# A nanobody against a periplasmic protein from Pseudomonadota

A lysine projects from a helix of the target, a periplasmic protein from Pseudomonadota, offering a hydrocarbon stem for packing and a charged tip for polar partners. Beside the helix lies the edge of a strand.

Target sequence: MNIRTAFALCAIALSAAAAAYAKEIKIDANNTPYSEADAQKLAATAVGMGVKEPISLNGGSGSITVSGSSATQCVFKVGNGGALQIQGLNCK

Starting nanobody: QVQLQESGGGLVQAGGSLRLSCAASRSDFRMILVNWYRQPPGMQRELVATIISSDRTSYADSVKGRFTISRDRARNTVYLQMNSLKPEDTGVYYCNALLRRSGRNSAYNYWGQGTQVTVSS

Here is the predicted structure of the unmutated complex.
């Protein structure tokens, strides 16, 4: 459910430490076979590349297209198997 | 040509600490998604921790509260702080990262060669 590290980054003098709990990214559509945790990993990576919420994940053969409300769209290449293995990405 | 280089492994007694480092060999590459994996003796490689470019992190249940993944952007380095180590933490630790060259919109996955962590009882 939540992919969060509650207070693992907490330090008294951390002032700079991010809150231990990361906000979940809004995903409106997900037709991939991956878990919610893996969907969040894909979405968060794409947001870091400029894709904006809400996020859509669209699975293909060996690829996941991640898009949102911005013009930026990212395609991830992924490995075979049950666990998410990201081999690369290309955003335009 | 870019490579990932791990360091910081070694032999430590149970209850001890180690800090692993993973760095890209070229400064014009950014690590946009970094995983630490480990491979215990005779077992399959398993995911330990992840940090994404936004500093969002996640951990395997077996290491939560004991391990902390973090990033130093100035040094282009990701760390895995491992505290309260147990013999079952023994294994080869691998850095795995999506690297993006500055000015490009693509990224590719790379693996480091691994660093041995041995926790004695």

In the starting design, binder residues L33, N35, T50 and I52 surround that lysine, target K41, while CDR3 pairs backbone to backbone with target Q87, L89 and C91. Numbering is sequential along each chain, with no antibody scheme applied.

All structures and outcomes here are computed predictions, and none is a measurement of binding. Each round makes replacements in the parent, the best binder so far, and is judged against it.

## Around the helix lysine

Round 1, L33V/Y108M, ranks worse than the parent. Binder V33 trades contact with target K41 for T45, and binder I32 and I52 lose target M49 and T45, respectively. M108 only grazes the target strand, as the tyrosine does, so the rearranged helix packing seems the likelier cause.

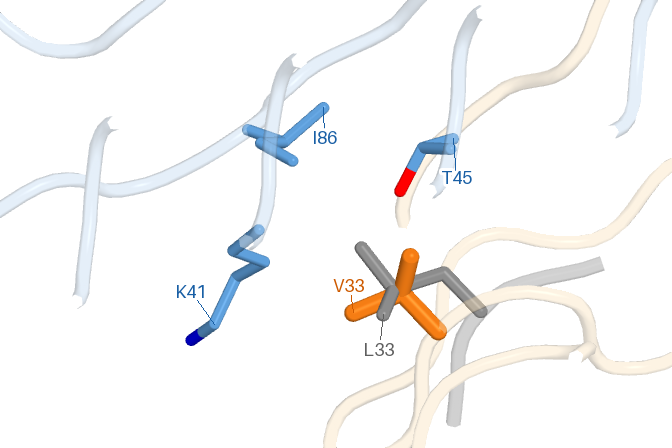
L33V beside target K41, T45 and I86, with the old side chain gray, the new one orange and target residues blue. These views use one predicted model apiece and draw its polar contacts as dashes; only those that persist from model to model count as bonds in the text.

Round 2 tries L33I/T50V/Y108F, and predicted binding is greatly reduced. The pose moves: binder I33 touches target K41 and T45, but V50 nearly leaves K41 and binder N35 loses its hydrogen bond to it. Valine lacks threonine's hydroxyl, so the lysine tip may find less polar company.

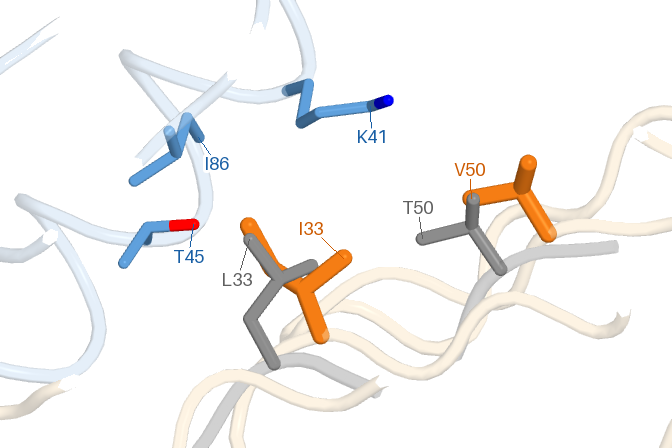
L33I and T50V with target K41, T45 and I86.

In round 3, I32T/N35P/Y108W scores far below the parent. No reliable complex emerges, so only the old contacts offer clues. Threonine is less hydrophobic than the isoleucine that rests against target M49 and L89. Proline cannot hydrogen bond to target K41 and may distort the binder's own strand.

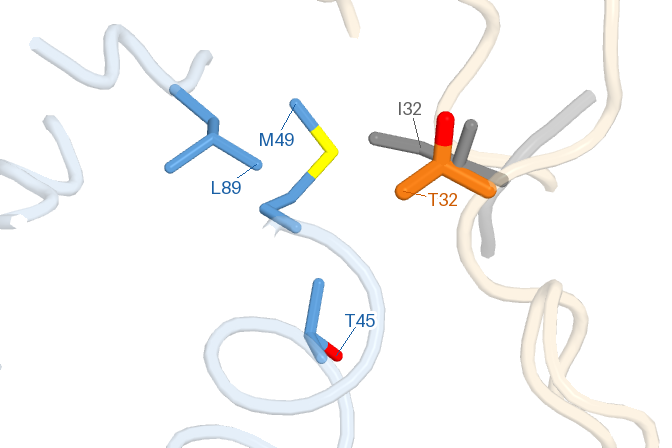
I32T with target T45, M49 and L89.

## CDR3 and the strand edge

I32V/T50A/S106T/N109H, round 4, is predicted to impair binding severely. The binder cannot be placed with confidence. Side chains facing target M49 and K41 shrink, and the asparagine that bonds to the backbone of target I86 is gone, but these effects cannot be separated.

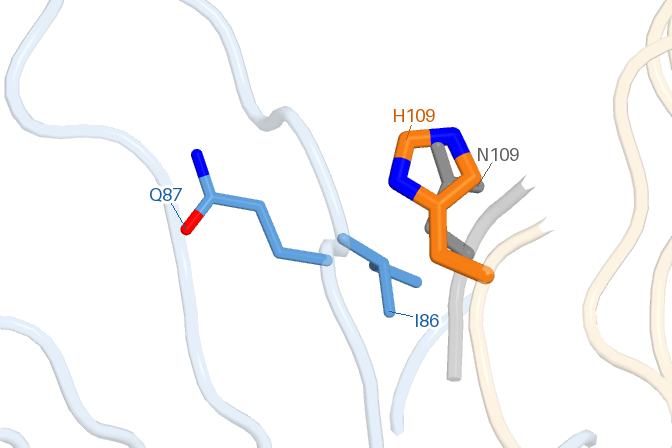
N109H with target I86 and Q87.

Round 5 makes N35Q/N105S/N109L, which ranks worse. Binder Q35 still bonds to target K41, and binder S105 adds a hydrogen bond to target N90. Backbone pairing survives, but leucine at 109 cannot make asparagine's side-chain bond to the backbone of target I86, a plausible source of the loss.

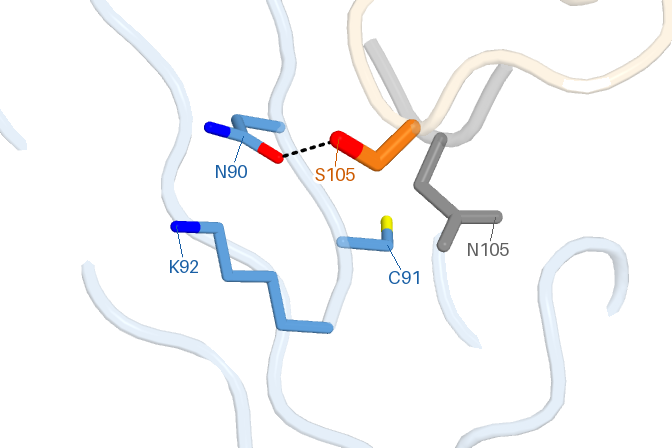
N105S with target N90, C91 and K92.

With I52L/L98R/S106T in round 6, predicted binding is sharply reduced, and the pose is uncertain. In the parent, L98 lies against target I86 and G88. An arginine there would bring charge onto a nonpolar patch, though the other replacements may share the blame.

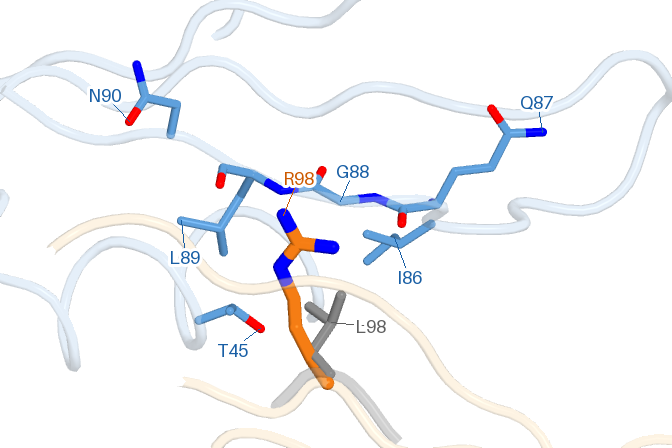
L98R laid onto the parent's pose, with target T45 and I86 through N90.

Round 7, L33F/L98F/S106R/N109V, is predicted to be very harmful. No dependable pose results. Aromatic rings may be too bulky where the leucines meet target K41 and I86, and a valine side chain offers no hydrogen bond to the target backbone.

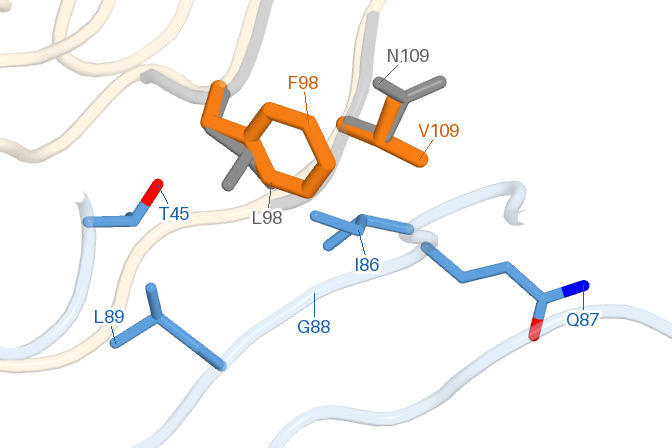
L98F and N109V laid onto the parent's pose, with target T45 and I86 through L89.

## CDR1 and CDR2 on the helix and nearby loop

Round 8 brings R56N/N109Q, and predicted binding is essentially unchanged, so the parent stays. In a shifted pose, binder N56 keeps the bond to the backbone of target K23 and leans on that residue, but loses target Q40. Binder Q109 gives up the bond to target I86. Neither lost bond appears indispensable.

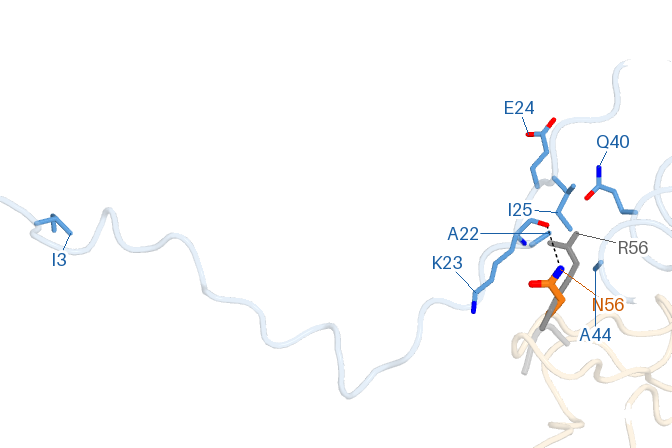
R56N with target A22, K23, E24 and Q40.

L33I/S58T, in round 9, ranks far worse. Binder position 58 makes no lasting contact before or after, while I33 moves from target K41 to T45. The binder repositions, and its N35, I32 and I52 lose target K41, M49 and A44, respectively. Together with rounds 1 and 2, this suggests that a side chain branched near the backbone fits poorly at 33.

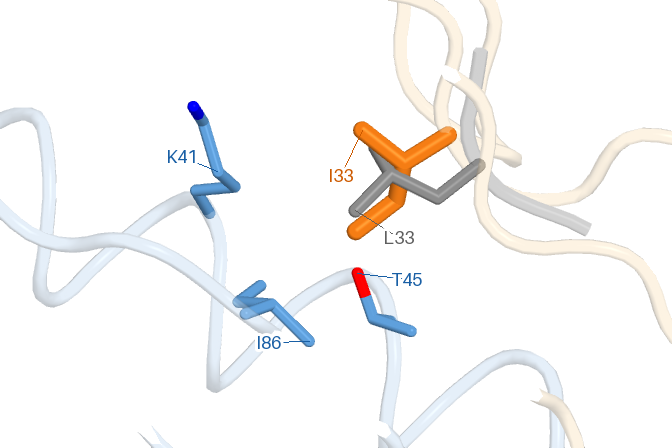
L33I with target K41, T45 and I86.

Round 10 combines L33K/I52L/R56W and scores far below the parent. The complex is too uncertain to read. A binder lysine at 33 could repel target K41, and tryptophan may fit poorly in arginine's polar setting between target K23 and Q40.

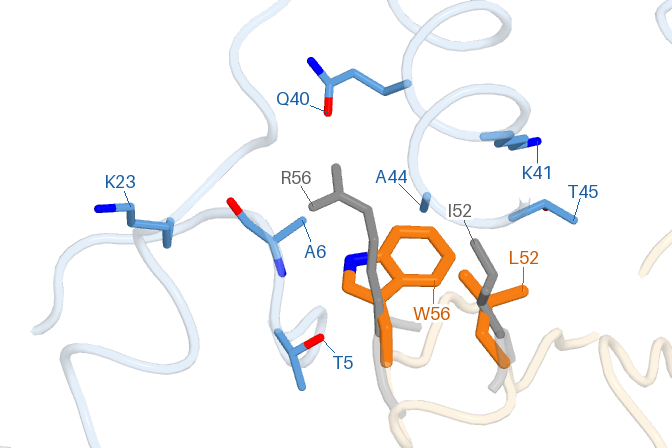
R56W and I52L with target K23, Q40, K41, A44 and T45.

In round 11, L33Y/N35L/A107P is predicted to impair binding greatly, with no trustworthy pose. The parent's A107 pairs its backbone with target L89, and proline, lacking an amide hydrogen, probably disrupts that pairing. Leucine at 35 also removes a polar partner of target K41.

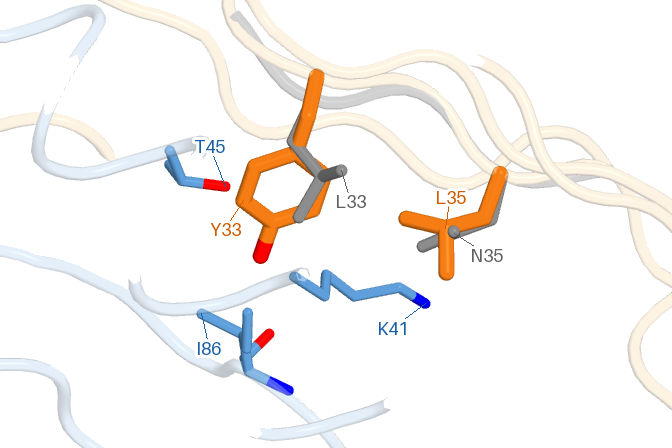
L33Y and N35L laid onto the parent's pose, with target K41, T45 and I86.

Round 12, I52H/R56Y, ranks much worse. The binder settles differently, with its H52 touching target K41 and A44 but no longer T45. Binder Y56 rests against target K23 without arginine's hydrogen bonds. Rigid rings may follow this surface less well than the side chains they replace.

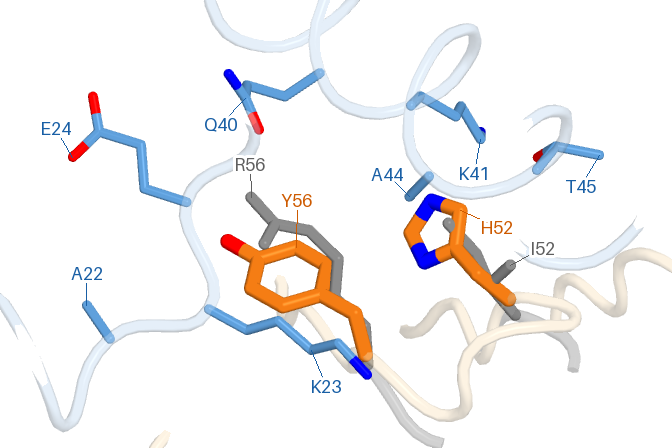
R56Y and I52H with target K23, Q40, K41, A44 and T45.

For I32K/I52V/T57E/S106V in round 13, predicted binding is strongly reduced. No convincing complex forms. Lysine at 32 would put a charge against hydrophobic target M49 and L89, one possible cause among the four replacements.

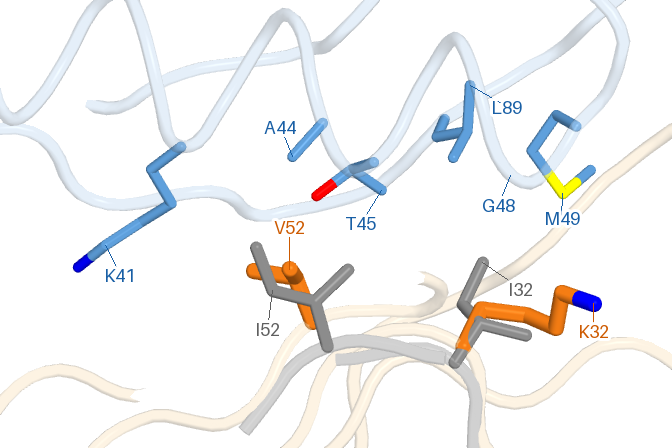
I52V and I32K with target K41, A44, T45, M49 and L89.

## Across helix and strand

Round 14 makes I52V/Y108R, which ranks better and becomes the parent. In an adjusted pose, the smaller V52 sits against target A44, and binder R56 loses its bond to target Q40. Binder R108 only brushes target Q87 and G88. The contacts do not explain the gain, and neither replacement can claim it alone.

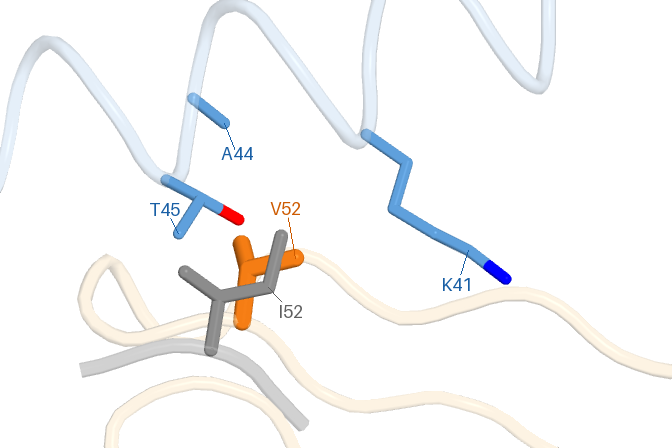
I52V with target K41, A44 and T45.

D55N/N105R/N109S, round 15, is predicted to improve binding and is carried forward. Binder R105 keeps its pairing with target C91 and also bonds to the backbone of target M49, so its length may help tie CDR3 to the helix. Binder S109 preserves the hydrogen bonds to target I86 and Q87. Binder N55 has no persistent contact, though its neighbor R56 now touches target A22.

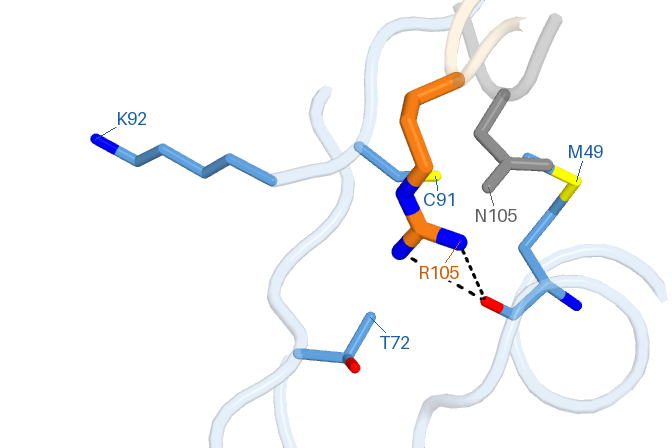
N105R with target M49, T72, C91 and K92.

Round 16 tries V52L/R105G and scores far below the parent. Glycine retains the backbone pairing with target C91 but loses the packing there and the bond to target M49. Binder L52, despite its size, scarcely meets the helix, and binder N35 releases target K41. Both sides of the interface loosen, and either could account for the result.

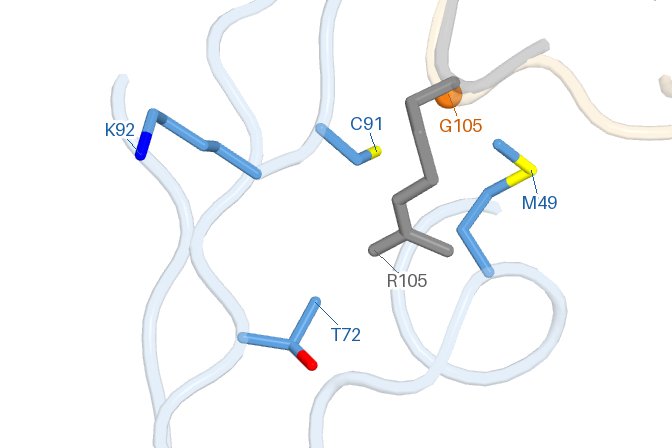
R105G with target M49, T72, C91 and K92.

In round 17, I32L/S58D/S106T/R108E is predicted to be helpful and becomes the parent. Binder D58 forms a salt bridge with target K41, where serine has no stable contact. That may outweigh its closeness to the like-charged target D38 and the loss of K41 contacts by binder L33 and N35, although no variant isolates it. Binder L32 switches from target M49 to T45, binder T106 stays against target N90, and E108 remains at the binder's margin.

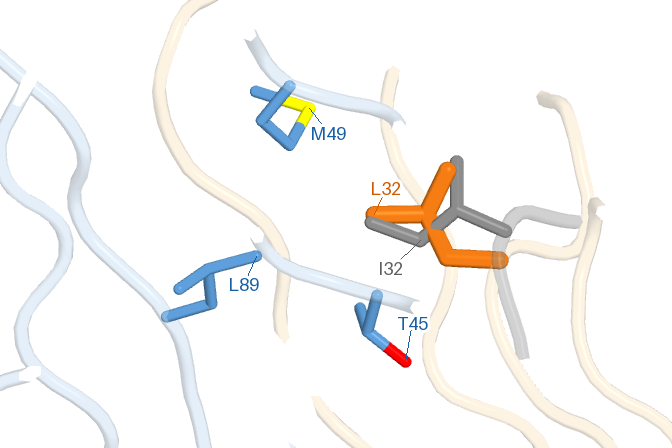
I32L with target T45, M49 and L89.

With T50K/R56F in round 18, predicted binding is greatly reduced. Binder K50 gains a salt bridge to target D38, but gives up the hydrogen bond that the parent's T50 makes to target K41 and places a positive charge beside that lysine. Binder F56 lies against target Q40 and K41. The new contacts may not repay the disturbance around the lysine.

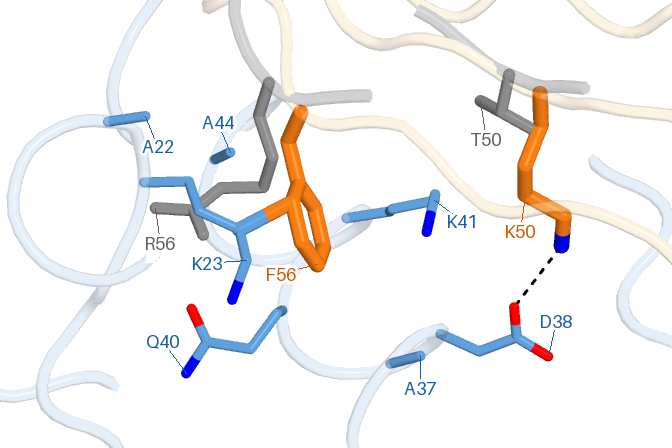
R56F and T50K with target K23, D38, Q40 and K41.

Round 19, L32V/L33Q/R100F, ranks far worse. The binder finds no well-defined position. Its L32 and R100 touch target T45 and M49 in the parent, so a shorter side chain and a rigid ring may spoil the helix packing. The polar Q33 could also contribute.

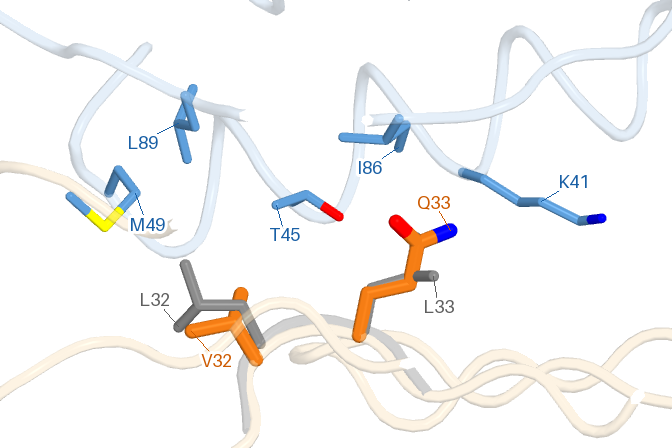
L32V and L33Q laid onto the parent's pose, with target K41, T45, M49, I86 and L89.

## The whole interface

The best design is that of round 17, which carries I32L/I52V/D55N/S58D/N105R/S106T/Y108E/N109S. It ranks far better than the start, and its interface is predicted with confidence.

Final nanobody: QVQLQESGGGLVQAGGSLRLSCAASRSDFRMLLVNWYRQPPGMQRELVATIVSSNRTDYADSVKGRFTISRDRARNTVYLQMNSLKPEDTGVYYCNALLRRSGRRTAESYWGQGTQVTVSS

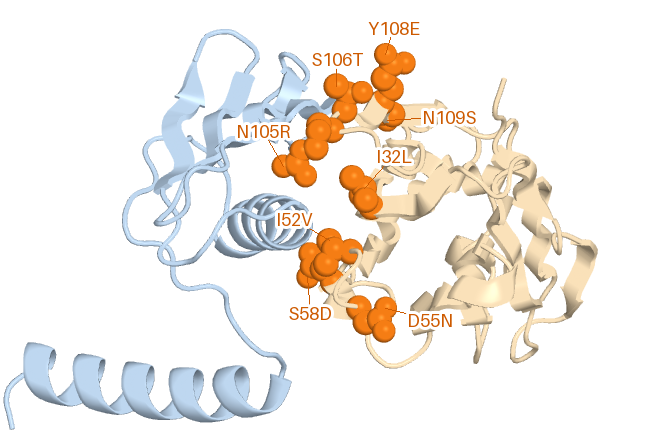
The final complex, with the target pale blue, the binder pale orange and side chains that differ from the start as orange spheres.

Along the target strand, the predictions favor an extended CDR3 whose positions 105, 107 and 109 pair with the backbones of target C91, L89 and Q87. The preferred binder has a long hydrogen bond donor, arginine, at 105 to reach target M49, alanine at 107, and small polar residues at 106 and 109. Its leucine at 98 covers target I86, G88 and L89. Binder position 108 is peripheral and appears in improved designs with either charge.

On the helix, the predictions favor polar and acidic partners for target K41, here binder T50 and D58, flanked by modest aliphatic side chains, L32 and V52. Binder R56 and R100 rest against target Q40 and M49.

The predictions disfavor designs with lysine near target K41, positive charge at binder 32 or 98, proline at 35 or 107, aromatic rings at 56, or leucine or histidine at 52. Every variant that replaces binder L33 also ranks worse. Because each round combines replacements, these preferences are inferred from patterns and are not the effects of single residues.